Client: This site on a Weissella capsid protein mixes greasy side chains with charges of both signs. How can a nanobody cover the former while satisfying the latter?

The target is: MNNDNFLEQLQRSLNNNLELPLQVKRTFLTDEPSIALFPVPGGGVTTEYWDGTKDMDYMWQLMVQVNSAEQAATAMWAIYGYLADDELEVNSSDGSYIFNSMQIQQPTLEGEKNGMIVWSISGTAKLTIENTEE

The starting nanobody is: QVQLQESGGGLVQAGGSLRLSCAGSGRTSILDVMAWFRQAPGKEREFVSSINLDDGDIVYRDSVKGRFTIARDNAANAVYLQMNSLKPEDTAVYYCAALSFRYQSEYWGQGTQVTVSS

Predicted starting complex, target first:
Amino acid sequence: MNNDNFLEQLQRSLNNNLELPLQVKRTFLTDEPSIALFPVPGGGVTTEYWDGTKDMDYMWQLMVQVNSAEQAATAMWAIYGYLADDELEVNSSDGSYIFNSMQIQQPTLEGEKNGMIVWSISGTAKLTIENTEE
Amino acid sequence: QVQLQESGGGLVQAGGSLRLSCAGSGRTSILDVMAWFRQAPGKEREFVSSINLDDGDIVYRDSVKGRFTIARDNAANAVYLQMNSLKPEDTAVYYCAALSFRYQSEYWGQGTQVTVSS
């Protein structure tokens, strides 16, 4: 299962296509202003085909933590609007997966943490992985 | 499993320097990010610095930017935190942490004490 490239491409897609108050980073949740993107449990192979090709769910979460409530909300709704577009493409740069679609949940205002306003959004990327025996 | 061990802590006067080391053992190839956190008595643990092992991206807490440098050791599956111009407010137990995206797991060391006297 080779899904590391997807999260990197999602990060790049957001940073390249949106004007955000901070760059999206694949990293720990922290106590500093940040926009963090990370995988979450619950995904995996959903279908395996005769040729070893697999469909899979890649589940992820993104958290916006900034000091300004206006900036936090503006960033989160821009992210949602970008990811909810039915023409969204988050294509692989190395052929490790085929991007099929994104299922995206409505953003959630989590509240205040360490003087920052925190929003979260979760999604599931529907990917296809071709069998490339390693 | 992954095990992390910090070293290099100690007592230093304000303005001085220390270099912390975090050595990883076990399945360290699964790690994607390594980081330093710190915790002063009676306070919540706070982020200090991180390095993404895949793309080299480095983040610093604002209050340490310019004074602390995180770096990867090519030979030892380790990271360092070079701490210069230390201040009494840097006094804390410093923890090494690591994150695996694939396994969605956090790994933590036991911590090393840094004490900066005025």
């Amino acid at each position: 299962m080779n899904n590391d490239n997807f999260l990197e491409q999602l990060q790049r897609s957001l940073n390249n296509n949106l004007e955000l108050p901070l760059q999206v980073k694949r990293t720990f949740l922290t106590d500093e202003p940040s926009i963090a993107l990370f995988p979450v449990p619950g995904g995996g192979v959903t279908t395996e085909y005769w040729d070893g090709t697999k469909d899979m769910d890649y589940m992820w979460q993104l958290m916006v933590q900034v000091n300004s409530a206006e900036q936090a909300a503006t960033a989160m709704w821009a992210i949602y609007g970008y990811l909810a577009d039915d023409e969204l493409e988050v294509n692989s740069s190395d052929g490790s997966y085929i991007f099929n679609s994104m299922q995206i949940q409505q953003p959630t205002l989590e509240g205040e943490k360490n003087g920052m306003i925190v929003w979260s959004i979760s999604g599931t990327a529907k990917l296809t992985i071709e069998n490339t025996e390693e | 499993q992954v095990q992390l061990q910090e070293s290099g802590g100690g007592l230093v006067q304000a303005g001085g320097s220390l270099r912390l080391s975090c050595a990883g053992s076990g399945r360290t190839s699964i790690l994607d990010v390594m980081a330093w956190f710190r915790q002063a008595p009676g306070k919540e643990r706070e982020f200090v610095s991180s390095i993404n092992l895949d793309d080299g991206d480095i983040v610093y807490r604002d209050s340490v930017k310019g004074r602390f440098t995180i770096a990867r050791d090519n030979a030892a599956n380790a990271v360092y935190l070079q701490m210069n111009s230390l201040k009494p407010e840097d006094t804390a137990v410093y923890y090494c942490a690591a994150l695996s995206f694939r396994y969605q797991s956090e790994y933590w060391g036991q911590g090393t004490q840094v004490t900066v006297s005025s």

Consultant: The structures are modeled, so every effect on binding is a prediction, not a measurement. Numbering runs sequentially along each chain, without an antibody scheme.

Initially, binder residues V33, A35, F37, A97 and L99 surround target F28, while binder F101 lies against target L7, R26 and P39. Salt bridges join binder D54 and D55 to target R26, binder D57 to target K25, and binder R61 to target D31.

Client: What does the first trial, S105→G in CDR3, do?

Consultant: Predicted affinity rises, making this the running best. Serine has no steady contact, and glycine only grazes target P39. Binder D62 and Q104 gain hydrogen bonds to target D31 and M59, respectively, while CDR2 loses some contacts with target K25 and R26. Glycine's flexibility may let the binder settle differently.

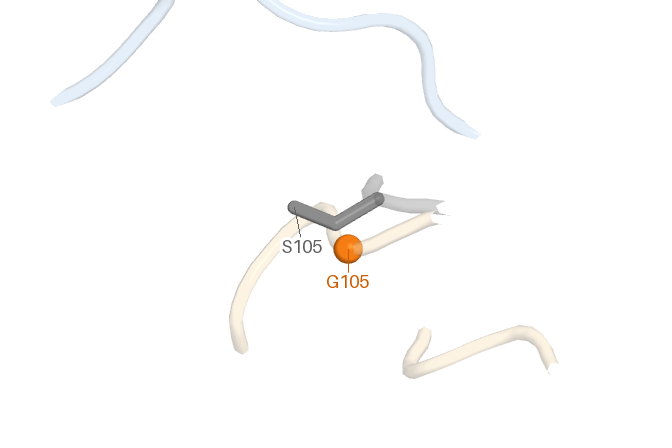
S105→G, with the old binder overlaid on the new pose and no target residue near enough to draw; close-ups show old side chains gray, new ones orange and target residues blue. The close-ups each come from a single predicted structure, whose polar contacts are dashed; the text follows the consensus of the predictions, so the two can differ.

Client: What about A97→V/S100→A, both in CDR3?

Consultant: It ranks far lower. Beforehand, A97 sits against target F28 and S100 brushes target P39; afterward, the binder cannot be placed reliably. Valine may crowd the phenyl ring, but either mutation could be responsible.

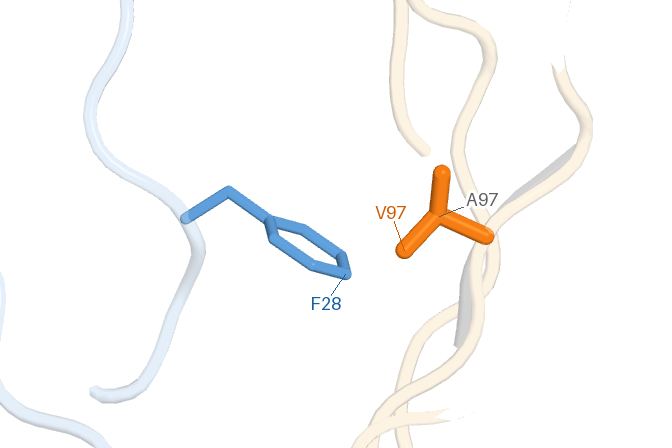
A97→V with target F28.

Client: And D57→Q/A98→Y?

Consultant: Predicted affinity falls sharply. Neutral glutamine gives up the CDR2 salt bridge to target K25, while tyrosine in CDR3, like alanine, hardly reaches target F28. Binder D62 and Q104 also lose hydrogen bonds. Lost charge and added bulk may both contribute.

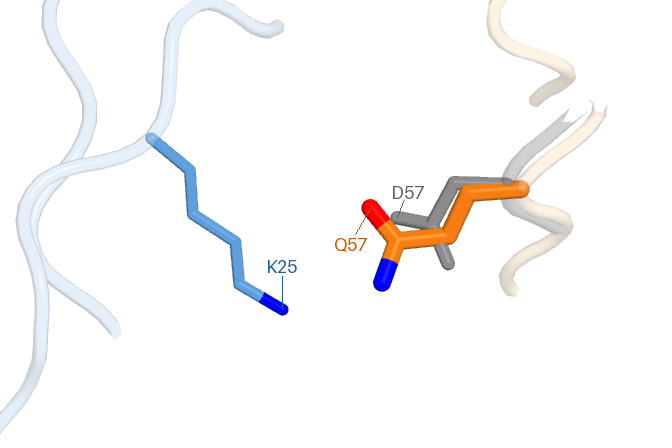
D57→Q with target K25.

Client: How does D57→W/F101→Y fare?

Consultant: It is expected to be a much weaker binder, and no dependable pose emerges. Tryptophan removes the charge facing target K25, and tyrosine adds a hydroxyl to the CDR3 ring resting on target L7, R26 and P39. This trial cannot separate their effects.

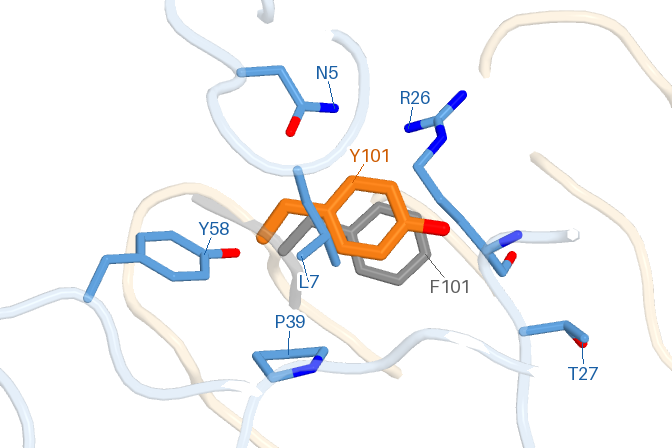
F101→Y with target L7, R26, P39 and Y58.

Client: What happens with N52→D/D57→E in CDR2?

Consultant: Predicted affinity increases, and both mutations join S105→G in the running best. Position 52 has no steady contact either way, and glutamate preserves the salt bridge to target K25. The contacts do not explain the gain, though longer reach or extra negative charge near target K25 and R26 might.

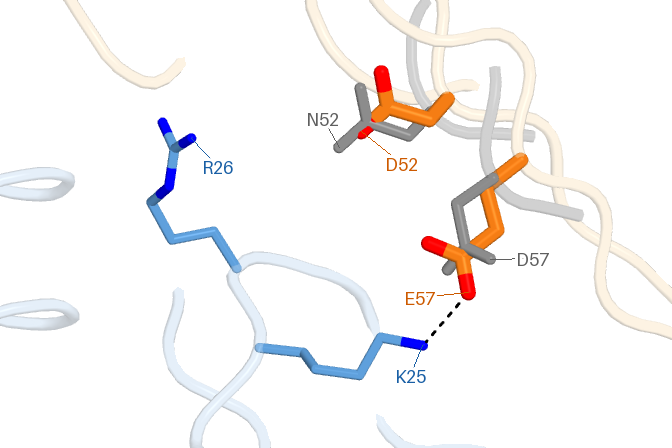
N52→D/D57→E with target K25 and R26.

Client: What does A98→F do?

Consultant: It is predicted to impair binding. The ring makes only the marginal contact with target F28 that alanine does, although binder L99 gains target F38. The bulk may be awkward to house within the nanobody.

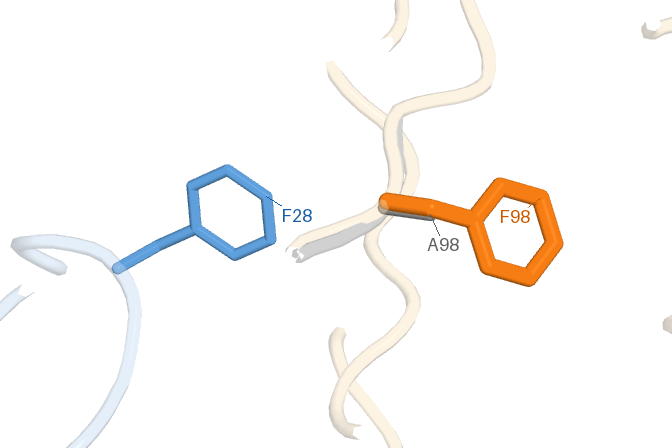
A98→F with target F28.

Client: And V33→L/R102→Q?

Consultant: That pair ranks lower. In CDR1, leucine keeps valine's contact with target F28 and adds target T27. In CDR3, glutamine skims the target much as arginine does. Binder E106 also gains target F28, so the added packing leaves the decline unexplained.

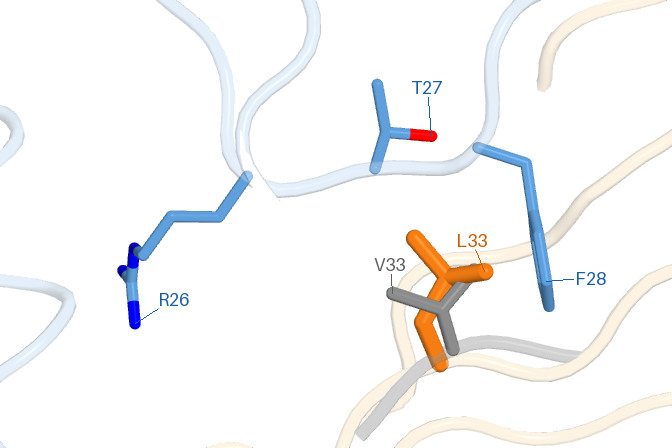
V33→L with target R26, T27 and F28.

Client: What about F101→Y alone?

Consultant: Predicted affinity decreases greatly. Tyrosine retains the packing against target L7, R26 and P39 and the backbone hydrogen bond to target Y58, even adding one to the backbone of target R26. Perhaps that bond cannot repay the cost of fitting the hydroxyl in and stripping away its water.

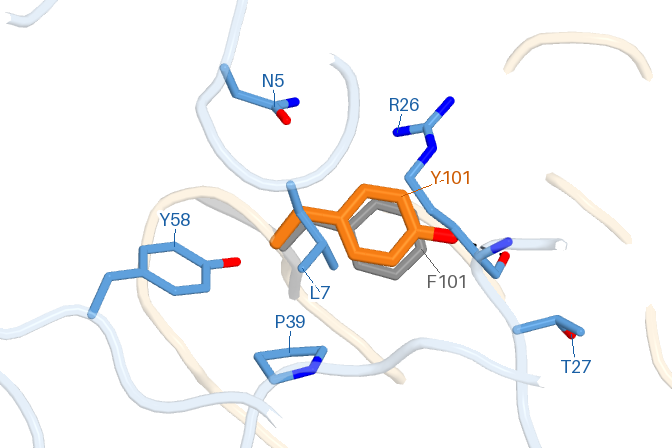
F101→Y among target L7, R26, P39 and Y58.

Client: How does A97→M/A98→V compare?

Consultant: It ranks far lower, with no trustworthy pose. The first alanine nestles against target F28, while the second scarcely meets it. Enlarging both may distort the base of CDR3 around that ring.

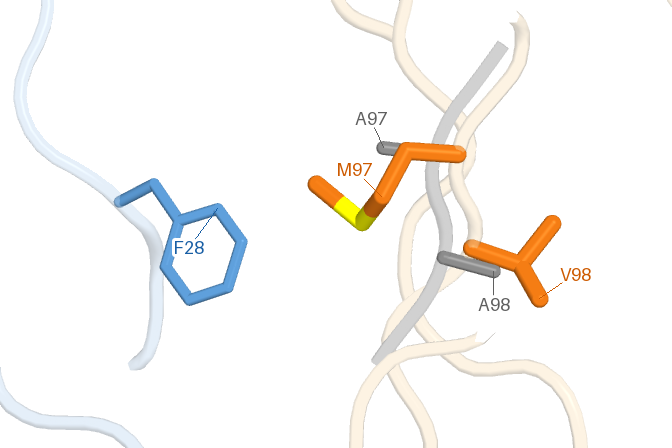
A97→M/A98→V with target F28.

Client: And A97→P/F101→L?

Consultant: Predicted affinity falls steeply, and the binder's placement becomes uncertain. Proline may disrupt the binder's backbone beside target F28, while leucine lacks the flat aromatic face that meets target L7, R26 and P39. Neither effect is isolated.

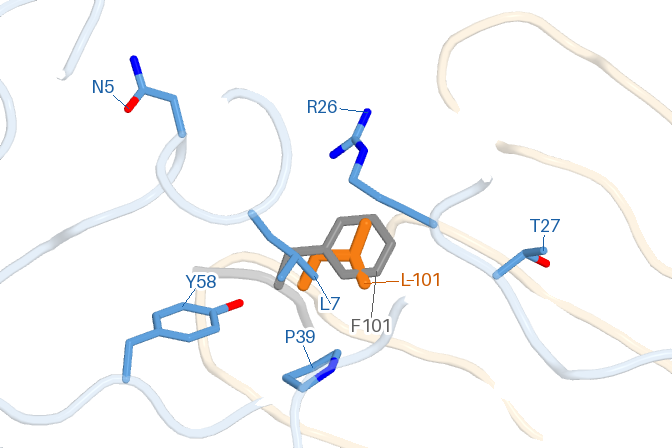
F101→L with target L7, R26, P39 and Y58.

Client: What comes of E57→Q/S100→F?

Consultant: It is predicted to impair binding severely. The salt bridge to target K25 disappears, and phenylalanine, like serine, only brushes target P39. CDR3 gains some packing, but binder R61 and D62 lose contacts with target D31. Each trial removing the acid at 57 so far fares badly, though always alongside another mutation.

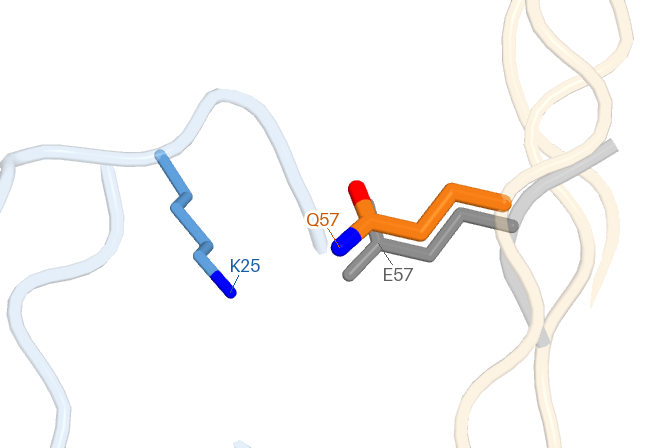
E57→Q with target K25.

Client: What does A98→I give?

Consultant: A much weaker binder is expected. Contact with target F28 stays marginal; binder L99 gains target F38, but binder Q104 loses its hydrogen bond to the backbone of target D57. Since the larger phenylalanine costs less, branching near the backbone may matter as well as size.

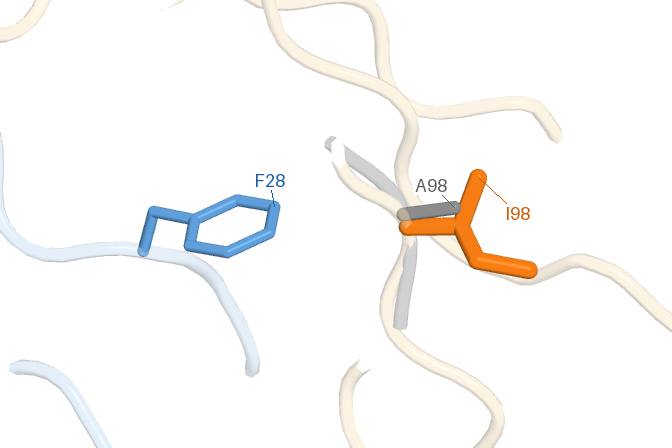
A98→I with target F28.

Client: And A97→W?

Consultant: Predicted affinity decreases sharply, and no credible pose remains. Alanine's methyl group already meets target F28, so an indole probably takes up space that the target's ring needs.

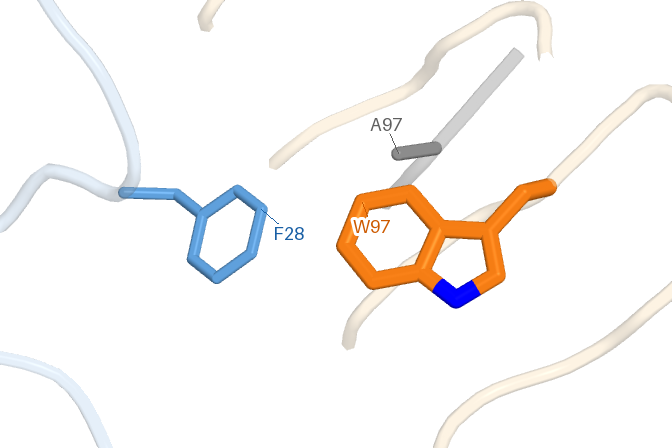
A97→W with target F28.

Client: How about L99→F/F101→Y?

Consultant: It ranks far lower and cannot be positioned with confidence. The original leucine lies against target T27 and F28, and the original phenylalanine against target L7, R26 and P39. Because F101→Y is costly alone, this says little about L99→F.

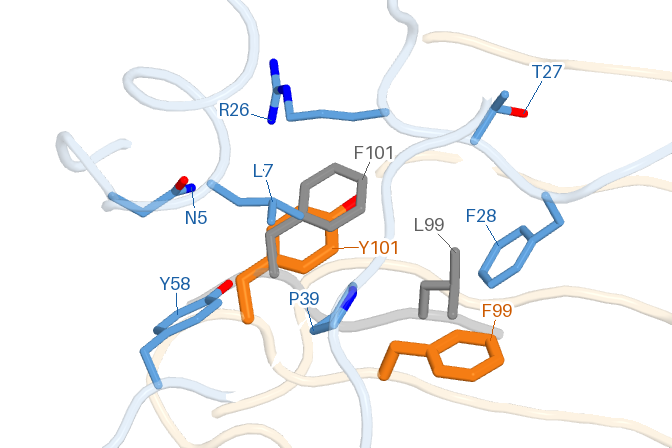
L99→F/F101→Y with target L7, R26, T27, F28 and P39.

Client: What about L99→P?

Consultant: Predicted affinity falls a long way, leaving no reliable pose. Proline lacks leucine's reach toward target T27 and F28 and restricts the backbone, so it may spoil both the packing and the shape of CDR3.

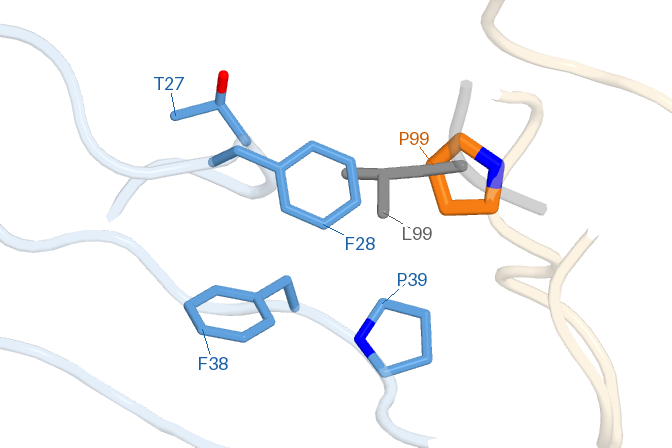
L99→P with target T27, F28, F38 and P39.

Client: How does A97→K fare?

Consultant: It is expected to be a far weaker binder. Lysine contacts target F28 as alanine does, but binder L99 loses target T27, and binder D62 loses its hydrogen bond to target D31. A long, charged side chain probably suits this tight, greasy spot poorly.

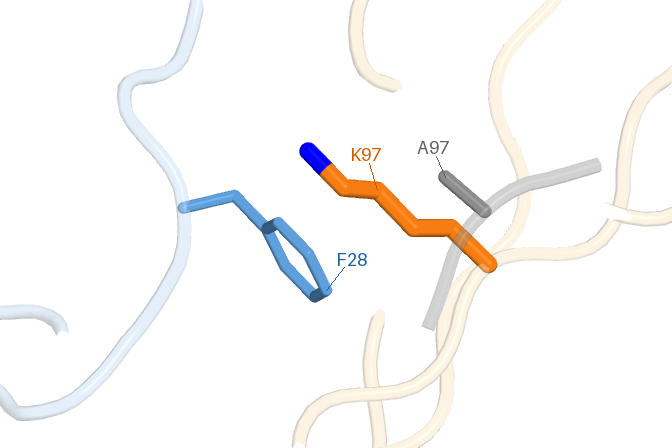
A97→K with target F28.

Client: And Y103→A/E106→Y in CDR3?

Consultant: The pair is predicted to improve binding and enters the running best. Position 103 has no steady contact before or after. At 106, glutamate merely grazes target P39, whereas tyrosine lies against target F28 and F38; binder L99 also reaches target F38. Aromatic packing plausibly explains the gain, though neither mutation is tested alone.

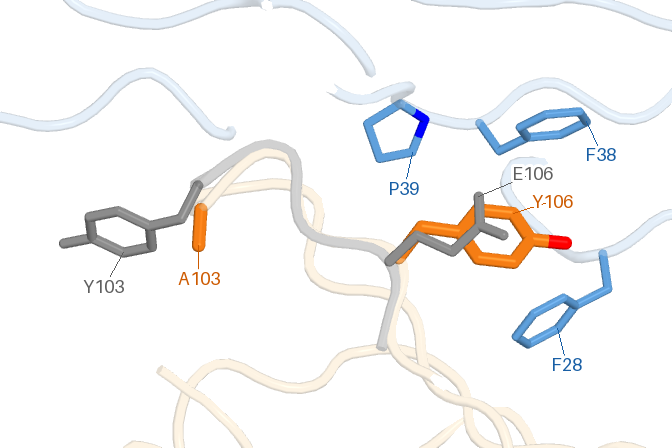
Y103→A/E106→Y with target F28, F38 and P39.

Client: What does F101→Q/R102→N do?

Consultant: Predicted affinity decreases greatly. Glutamine keeps the backbone hydrogen bond to target Y58 but trades target L7, R26 and P39 for D4, while position 102 stays peripheral. Binder D32 and V33 gain contacts, and binder D62 and Q104 lose some. Removing the ring is the likelier cause, though unproven.

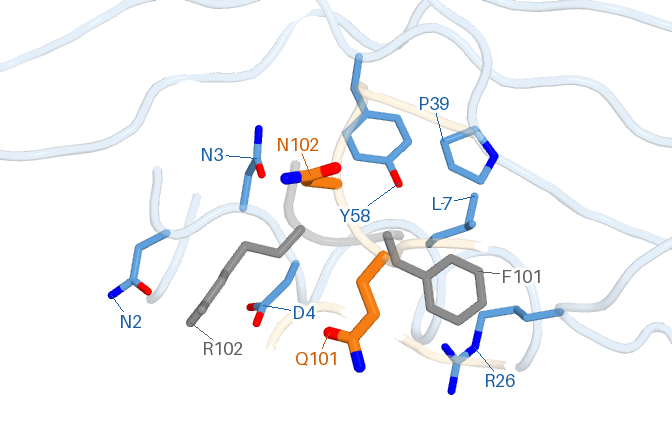
F101→Q/R102→N with target D4, L7, R26, P39 and Y58.

Client: Which design is best overall?

Consultant: The one carrying N52→D/D57→E/Y103→A/S105→G/E106→Y. It ranks far higher than the start, with a confidently predicted interface.

Its sequence is: QVQLQESGGGLVQAGGSLRLSCAGSGRTSILDVMAWFRQAPGKEREFVSSIDLDDGEIVYRDSVKGRFTIARDNAANAVYLQMNSLKPEDTAVYYCAALSFRAQGYYWGQGTQVTVSS

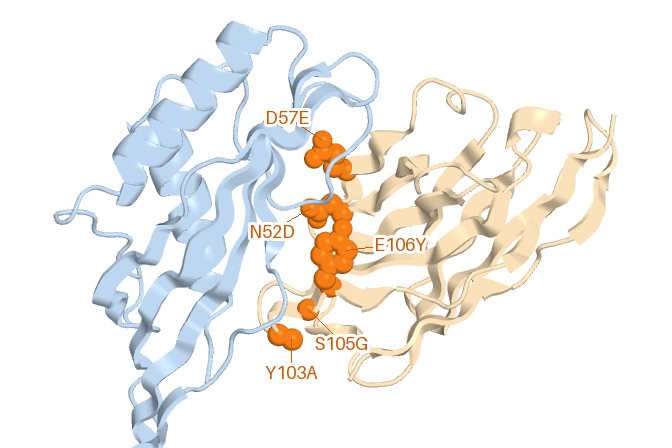
The final complex, with the target pale blue, the binder pale orange and side chains differing from the start as orange spheres.

Client: What does this target want from a binder?

Consultant: The predictions favor a hydrophobic cradle for target F28, built from binder V33, A35, F37, A97, L99 and Y106, with the last two also covering target F38. They favor small alanines at binder positions 97 and 98, phenylalanine at 101 against target L7, R26 and P39, and glycine at 105.

Around that core, binder E57, R61 and K65 offer opposite charges to target K25, D31 and E32, respectively. Binder F47 covers target T30, while binder D62, F101 and Q104 supply hydrogen bonds.

The predictions argue against bulk at 97 or 98, proline at 99, a hydroxyl on the ring at 101 and, less certainly, losing the acid at 57. An added aromatic ring appears most welcome at 106, where it can extend the cradle without crowding it.